User: Which surface of the BON domain-containing protein from Marinobacter does this minibinder cover?

Target: MNADSRYLVLWLMLTSGCAGFDGSVMARQDTAEAVRLKAVLLETEDLAGSAINITIDESEILLEGFVETATQRQRAEELVRENSSVDDVSNRIVVK

Starting binder: SVQAELMRTMERTGKLIFKNAERKHPDLMENFKRQVQAAESEGELEAIEEEFMRAMHARGFAKNLEDPTDRGTLMFAFRAMLEKYKYQ

Predicted structure:
Amino acid sequence: MNADSRYLVLWLMLTSGCAGFDGSVMARQDTAEAVRLKAVLLETEDLAGSAINITIDESEILLEGFVETATQRQRAEELVRENSSVDDVSNRIVVK
Amino acid sequence: SVQAELMRTMERTGKLIFKNAERKHPDLMENFKRQVQAAESEGELEAIEEEFMRAMHARGFAKNLEDPTDRGTLMFAFRAMLEKYKYQ
């Protein structure tokens, strides 16, 4: 019976971070935004099951991972740009 | 709060990962279904969860299993699997 305990530990780790200053708050906001954008990609059927990961570092978005087609790679970037106010997007997705 | 939003987003994303894993990797997920249905202890479920996380990472659903955000998202994916296959 460790599921509830594990979610409490997860909550504490996310709450604490490694630092309790402005940098830590910005990192959590970037992390929340990255996870939200990942959900946007997963909801898109053409990209569903694609191995795409999003990292946001202040004002830059990094897309990494693998897709099956060049169209999917381009679609992933389009969705991220449409759903974020960050303009600087680096698309490092590899077409397999 | 930002923290609460992150947790809700991780839960939503985890459910989507599970749904996508079922569609893209049906044989793999049938194997996990059989394992969780046969499991009789929390220790067995924890071992299956760790194997599930490695399988999801190998297939690109997570970038870094040491990152609490990635692990937490996959914990929600595993919970969605248990709710569907074991605890209906």

Model: A mostly helical one, where the target's hydrophobic Leu10, Trp11, Leu14, Val35 and Leu42 lie among charged residues such as Arg6, Lys38 and Glu43. All structures and outcomes here are computed predictions, not laboratory measurements. Each candidate is compared with the parent sequence, the best design so far, which only an improvement replaces.

User: Binder Arg79, in helix 4, touches and hydrogen-bonds to target Tyr7. What does R79D do?

Model: Predicted affinity increases, and R79D is carried forward. Asp79 still hydrogen-bonds to Tyr7 and adds a salt bridge with target Arg6, which probably prefers a negative neighbour to another positive one.

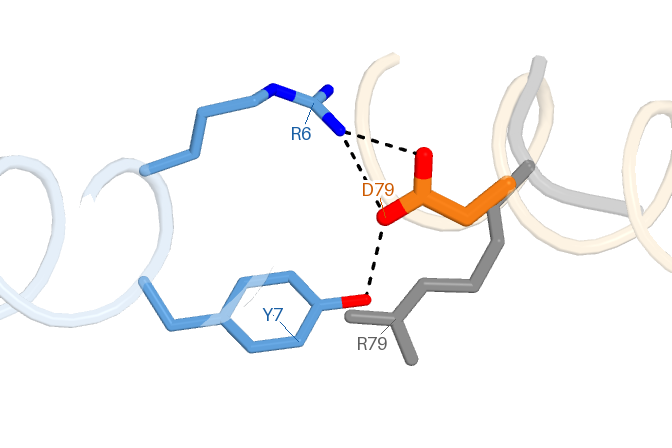
R79D beside target Arg6 and Tyr7, with the old side chain gray, the new one orange and target residues blue. Throughout, dashed lines are the polar contacts of just the one model drawn; the text counts only contacts that most of the models share.

User: In helix 1, Gln3 rests on target Trp11 and hydrogen-bonds to its backbone. What about Q3M?

Model: Predicted affinity barely moves, so Gln3 stays. Methionine touches target Trp11, Leu14, Thr15 and Arg28, but the hydrogen bond goes, as does binder Met7's contact with Leu14. The gains and losses may cancel.

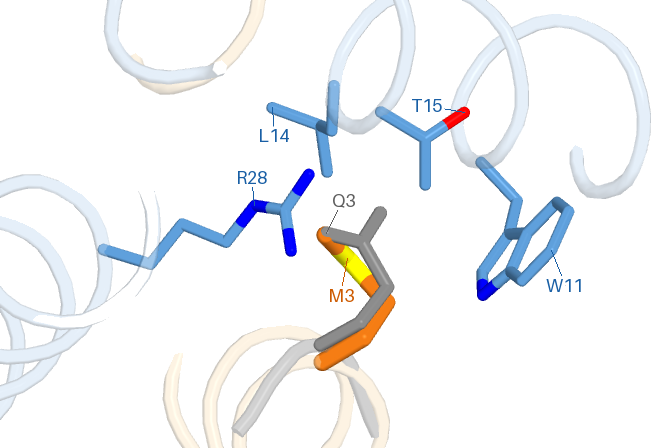
Q3M with target Trp11, Leu14, Thr15 and Arg28.

User: And T13W? This helix 1 threonine lies against target Val35 and hydrogen-bonds to its backbone.

Model: That candidate is far less likely to bind, by the model, and Thr13 remains. No reliable bound arrangement emerges; tryptophan is plausibly too large where the helices approach so closely.

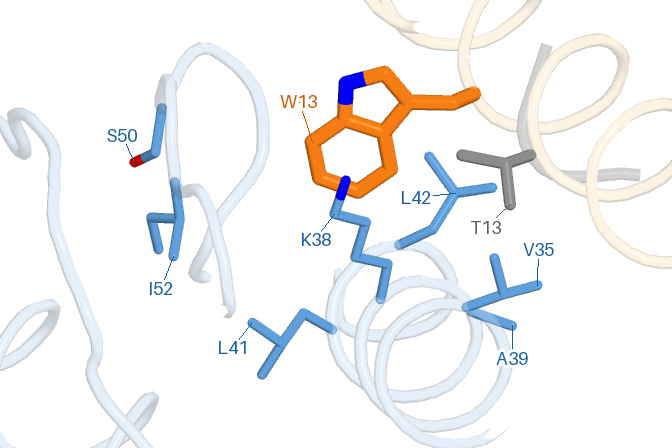
T13W amid target Val35, Lys38, Ala39 and Leu42.

User: Met75 in helix 4 meets target Arg6, Tyr7 and Leu10. How does M75W fare?

Model: Predicted affinity decreases, so methionine is retained. The binder's placement becomes uncertain, perhaps because a rigid ring cannot fit where a flexible chain does.

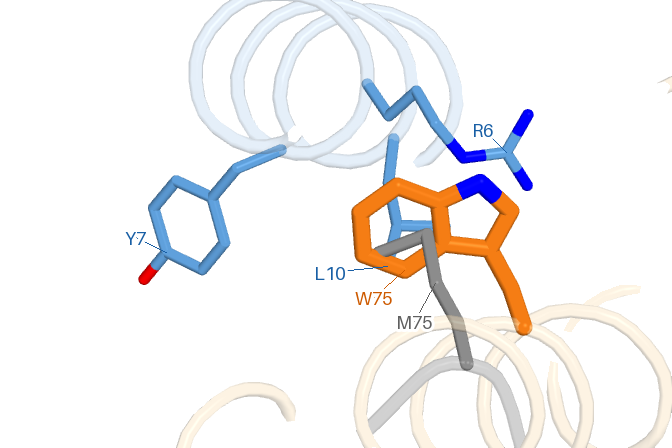
M75W near target Arg6, Tyr7 and Leu10.

User: Ile17 in helix 1 only grazes target Lys38 and Leu42. What happens with I17M?

Model: The substitution increases predicted affinity and joins the parent sequence. Met17 settles against Lys38, although binder Asn20 loses a hydrogen bond to the Leu42 backbone. A longer, unbranched chain seems to reach the lysine better.

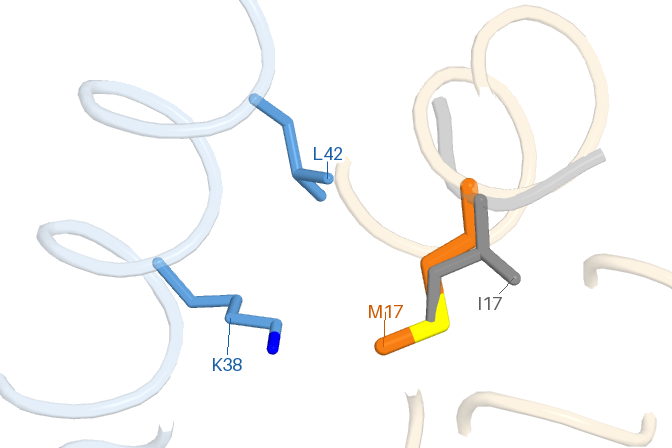
I17M with target Lys38 and Leu42.

User: Gln3 now touches target Trp11, Leu14 and Thr15, still bonding to the Trp11 backbone. What does Q3Y give?

Model: A decrease in predicted affinity, so it is dropped. Tyrosine touches the same residues and also contacts and hydrogen-bonds to target Arg28. However, the Trp11 bond disappears, along with one between binder Glu46 and target Met1. Accommodating the ring may shift the binder unfavorably.

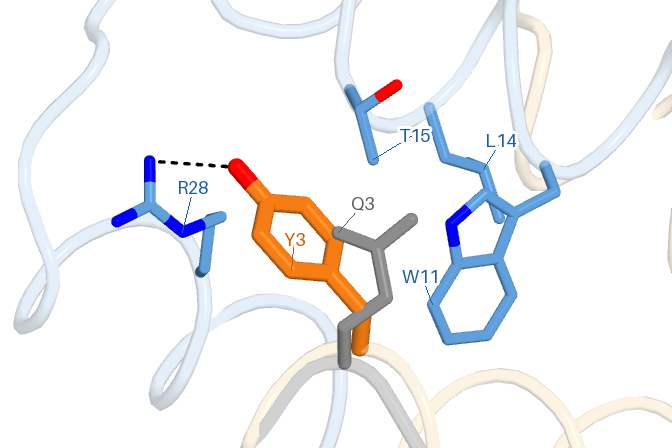
Q3Y beside target Trp11, Leu14, Thr15 and Arg28.

User: In helix 4, Pro68 contacts target Met13, and Thr69 contacts target Thr31. What about P68Y+T69W?

Model: Predicted affinity decreases sharply, and neither is kept. The complex is too uncertain to assign contacts. Two large rings may crowd the interface, but neither substitution can be blamed individually.

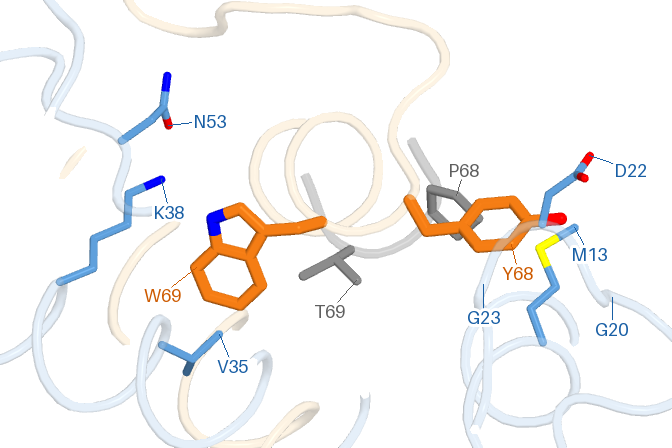
P68Y+T69W with target residues including Met13, Val35 and Lys38.

User: Glu46 in helix 3 hydrogen-bonds to the backbone of target Met1. How does E46Y compare?

Model: By the model, it is less likely to bind, so Glu46 stays. Tyrosine lies against target Met1 and Arg6, and binder Leu45, Phe78 and Tyr87 gain contacts with Met1. The original bond is lost, as is binder Met17's contact with target Lys38. Extra contact at a possibly mobile chain end may be a poor exchange.

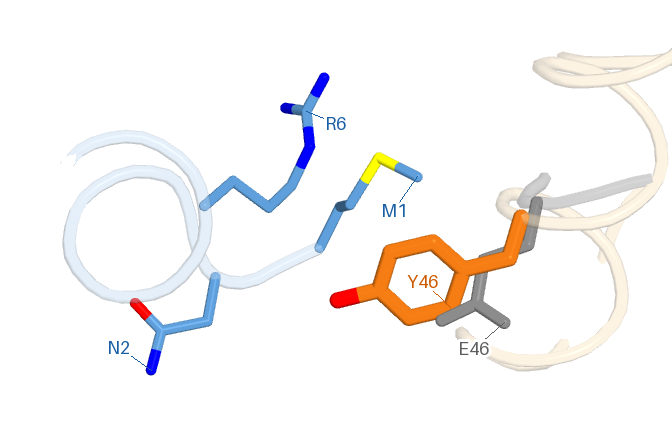
E46Y near target Met1, Asn2 and Arg6.

User: Lys24 in helix 1 just brushes target Ala48. What follows from K24F?

Model: Predicted affinity increases, and Phe24 enters the parent sequence. Its ring covers target Ala48 and Gly49, while binder Asn20 gains a hydrogen bond to the Ala48 backbone. These small residues likely leave a shallow surface suited to a flat ring.

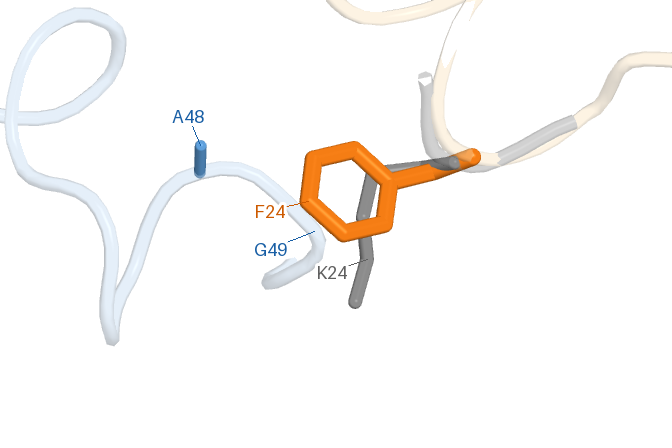
K24F beside target Ala48 and Gly49.

User: Besides making that bond, Asn20 in helix 1 touches target Leu42 and Ala48. And N20Y?

Model: The model makes this candidate much less likely to bind, leaving Asn20 in place. Tyrosine keeps the Leu42 contact and hydrogen-bonds to the backbone of target Leu47 and Gly49, while binder Phe76 reaches target Leu10. Yet position 20 loses Ala48, and binder Phe24 loses Gly49, suggesting that the neighbouring rings compete for space.

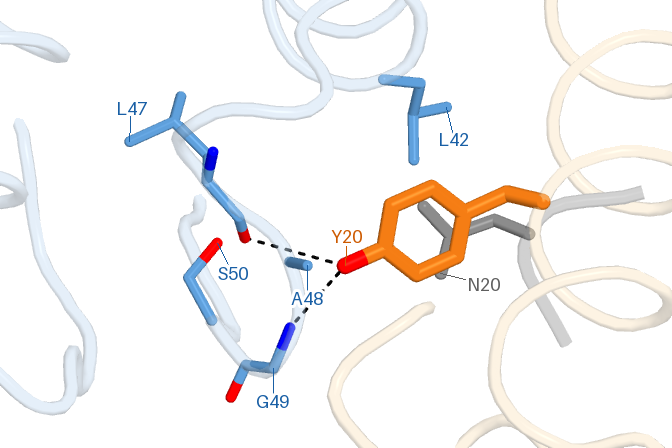
N20Y with target Leu42, Leu47, Ala48 and Gly49.

User: Val2, early in helix 1, sits against target Arg28 and Gln29. Does V2L matter?

Model: Predicted affinity is about the same, so Val2 stays. Leucine has the same partners, and a new hydrogen bond from binder Gln3 to target Thr15 apparently adds little.

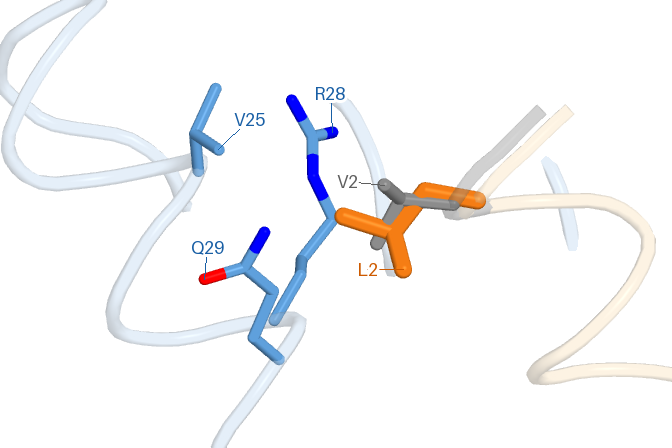
V2L near target Val25, Arg28 and Gln29.

User: What about M7L, where the helix 1 methionine contacts target Leu10, Trp11 and Leu14?

Model: The candidate is about as likely to bind, by the model, and is not adopted. Leucine meets the same residues, so either hydrophobic chain seems adequate.

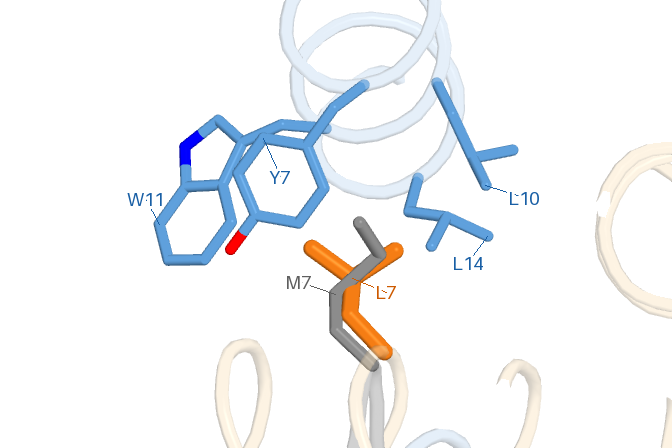
M7L amid target Tyr7, Leu10, Trp11 and Leu14.

User: Gln3 currently touches target Trp11 and Thr15, hydrogen-bonding to the Trp11 backbone and target Arg28. What does Q3V do?

Model: It leaves predicted affinity essentially level, and glutamine remains. Valine contacts target Trp11, Leu14, Thr15 and Arg28 without those bonds, and binder Val2 loses target Gln29. As with methionine, nonpolar contact may offset the losses without tyrosine's bulk.

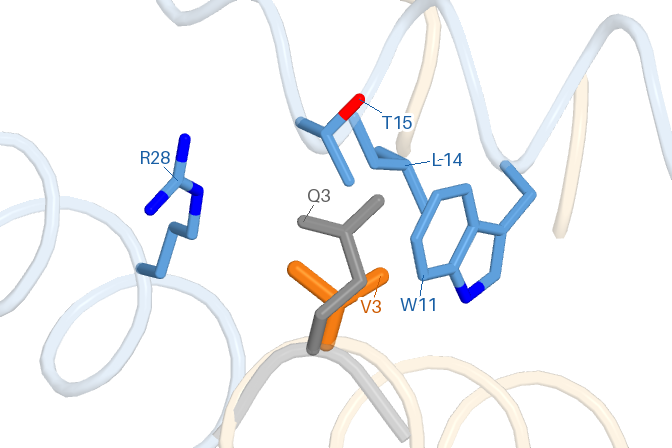
Q3V with target Trp11, Leu14, Thr15 and Arg28.

User: Glu42 in helix 3 touches target Met1 and hydrogen-bonds to its backbone. How does E42R fare?

Model: There is little change in predicted affinity, so the parent sequence stands. Arginine keeps the contact but not the bond, implying that neither this bond nor the charge matters much.

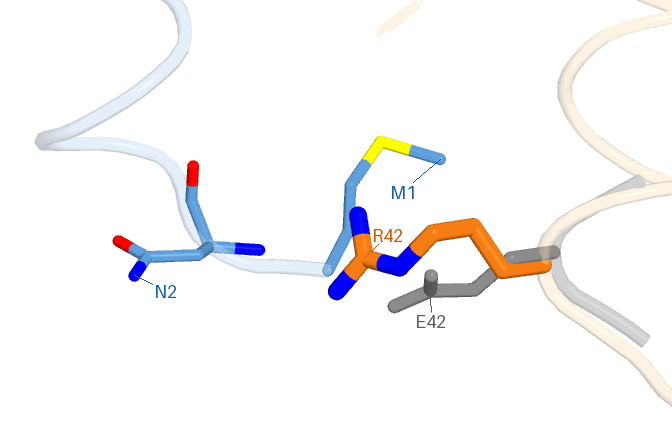
E42R beside target Met1 and Asn2.

User: And N20V, given Asn20's contacts with target Leu42 and Ala48 and its bond to the Ala48 backbone?

Model: Predicted affinity holds roughly steady, and Asn20 is retained. Valine preserves both contacts without the bond. Considered alongside tyrosine, this suggests that compactness matters more here than polarity.

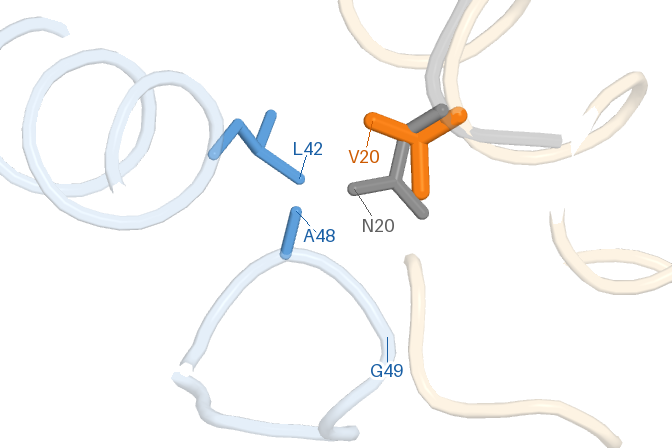
N20V near target Leu42, Ala48 and Gly49.

User: Thr9 in helix 1 rests on target Val35 and Arg36, while Phe61, in a binder loop, skims target Lys38, Leu42 and Asn53. What about T9E+F61D?

Model: This candidate is more likely to bind, by the model, and both substitutions are kept. Glu9 retains threonine's partners, and Asp61 makes a backbone hydrogen bond with Lys38. Binder Asn20 trades packing against Leu42 for a bond to its backbone. The acidic side chains may complement Arg36 and Lys38, though neither forms a salt bridge and their contributions cannot be separated.

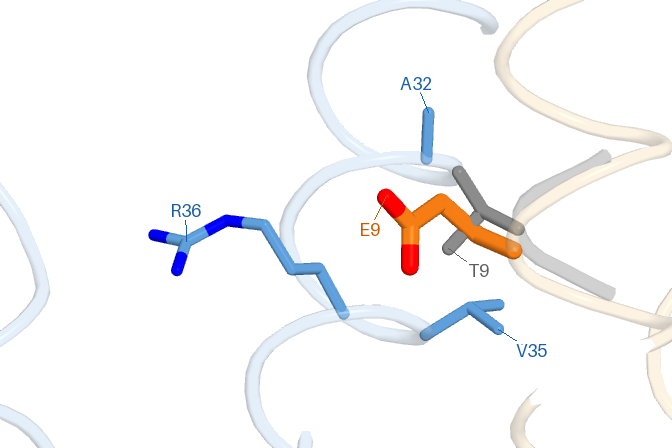
The T9E substitution with target Ala32, Val35 and Arg36.

User: Which design is best overall?

Model: The one carrying R79D+I17M+K24F+T9E+F61D, whose predicted affinity is far above the starting binder's.

Its sequence: SVQAELMREMERTGKLMFKNAERFHPDLMENFKRQVQAAESEGELEAIEEEFMRAMHARGDAKNLEDPTDRGTLMFAFDAMLEKYKYQ

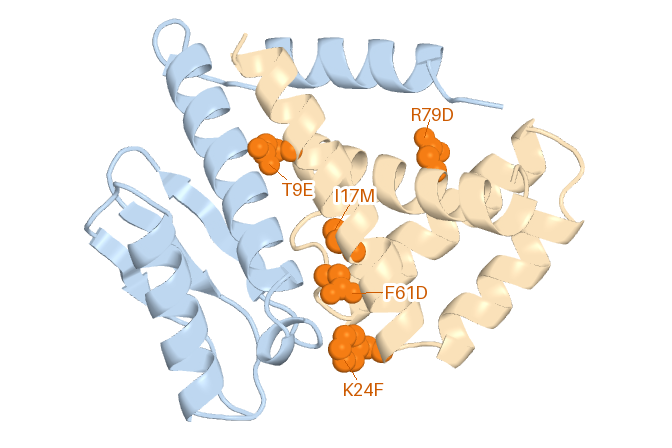
The whole final complex, with the target pale blue, the binder pale orange and side chains that differ from the start as orange spheres.

User: What does this target want from a binder?

Model: The predictions favor a largely hydrophobic face on helix 1, with binder Leu6, Met7 and Met10 around target Leu14, and binder Leu16 on target Leu42. Along that helix they favor a small residue at 13, flexible methionine at 17, a compact side chain at 20 and an aromatic ring at 24.

They also favor complementary charges: binder Glu49 and Asp79 pair with target Arg6, and binder Arg12, Arg23 and Lys63 with target Glu43, Glu45 and Glu64, respectively. Acidic residues at binder positions 9 and 61 are favored when introduced together.

Binder positions 2, 7 and 42 tolerate the alternatives tried, and 3 accepts methionine or valine. The predictions disfavor large aromatics at 3, 13, 20, 46 and 75, and at 68 and 69 jointly, even where a ring adds contacts.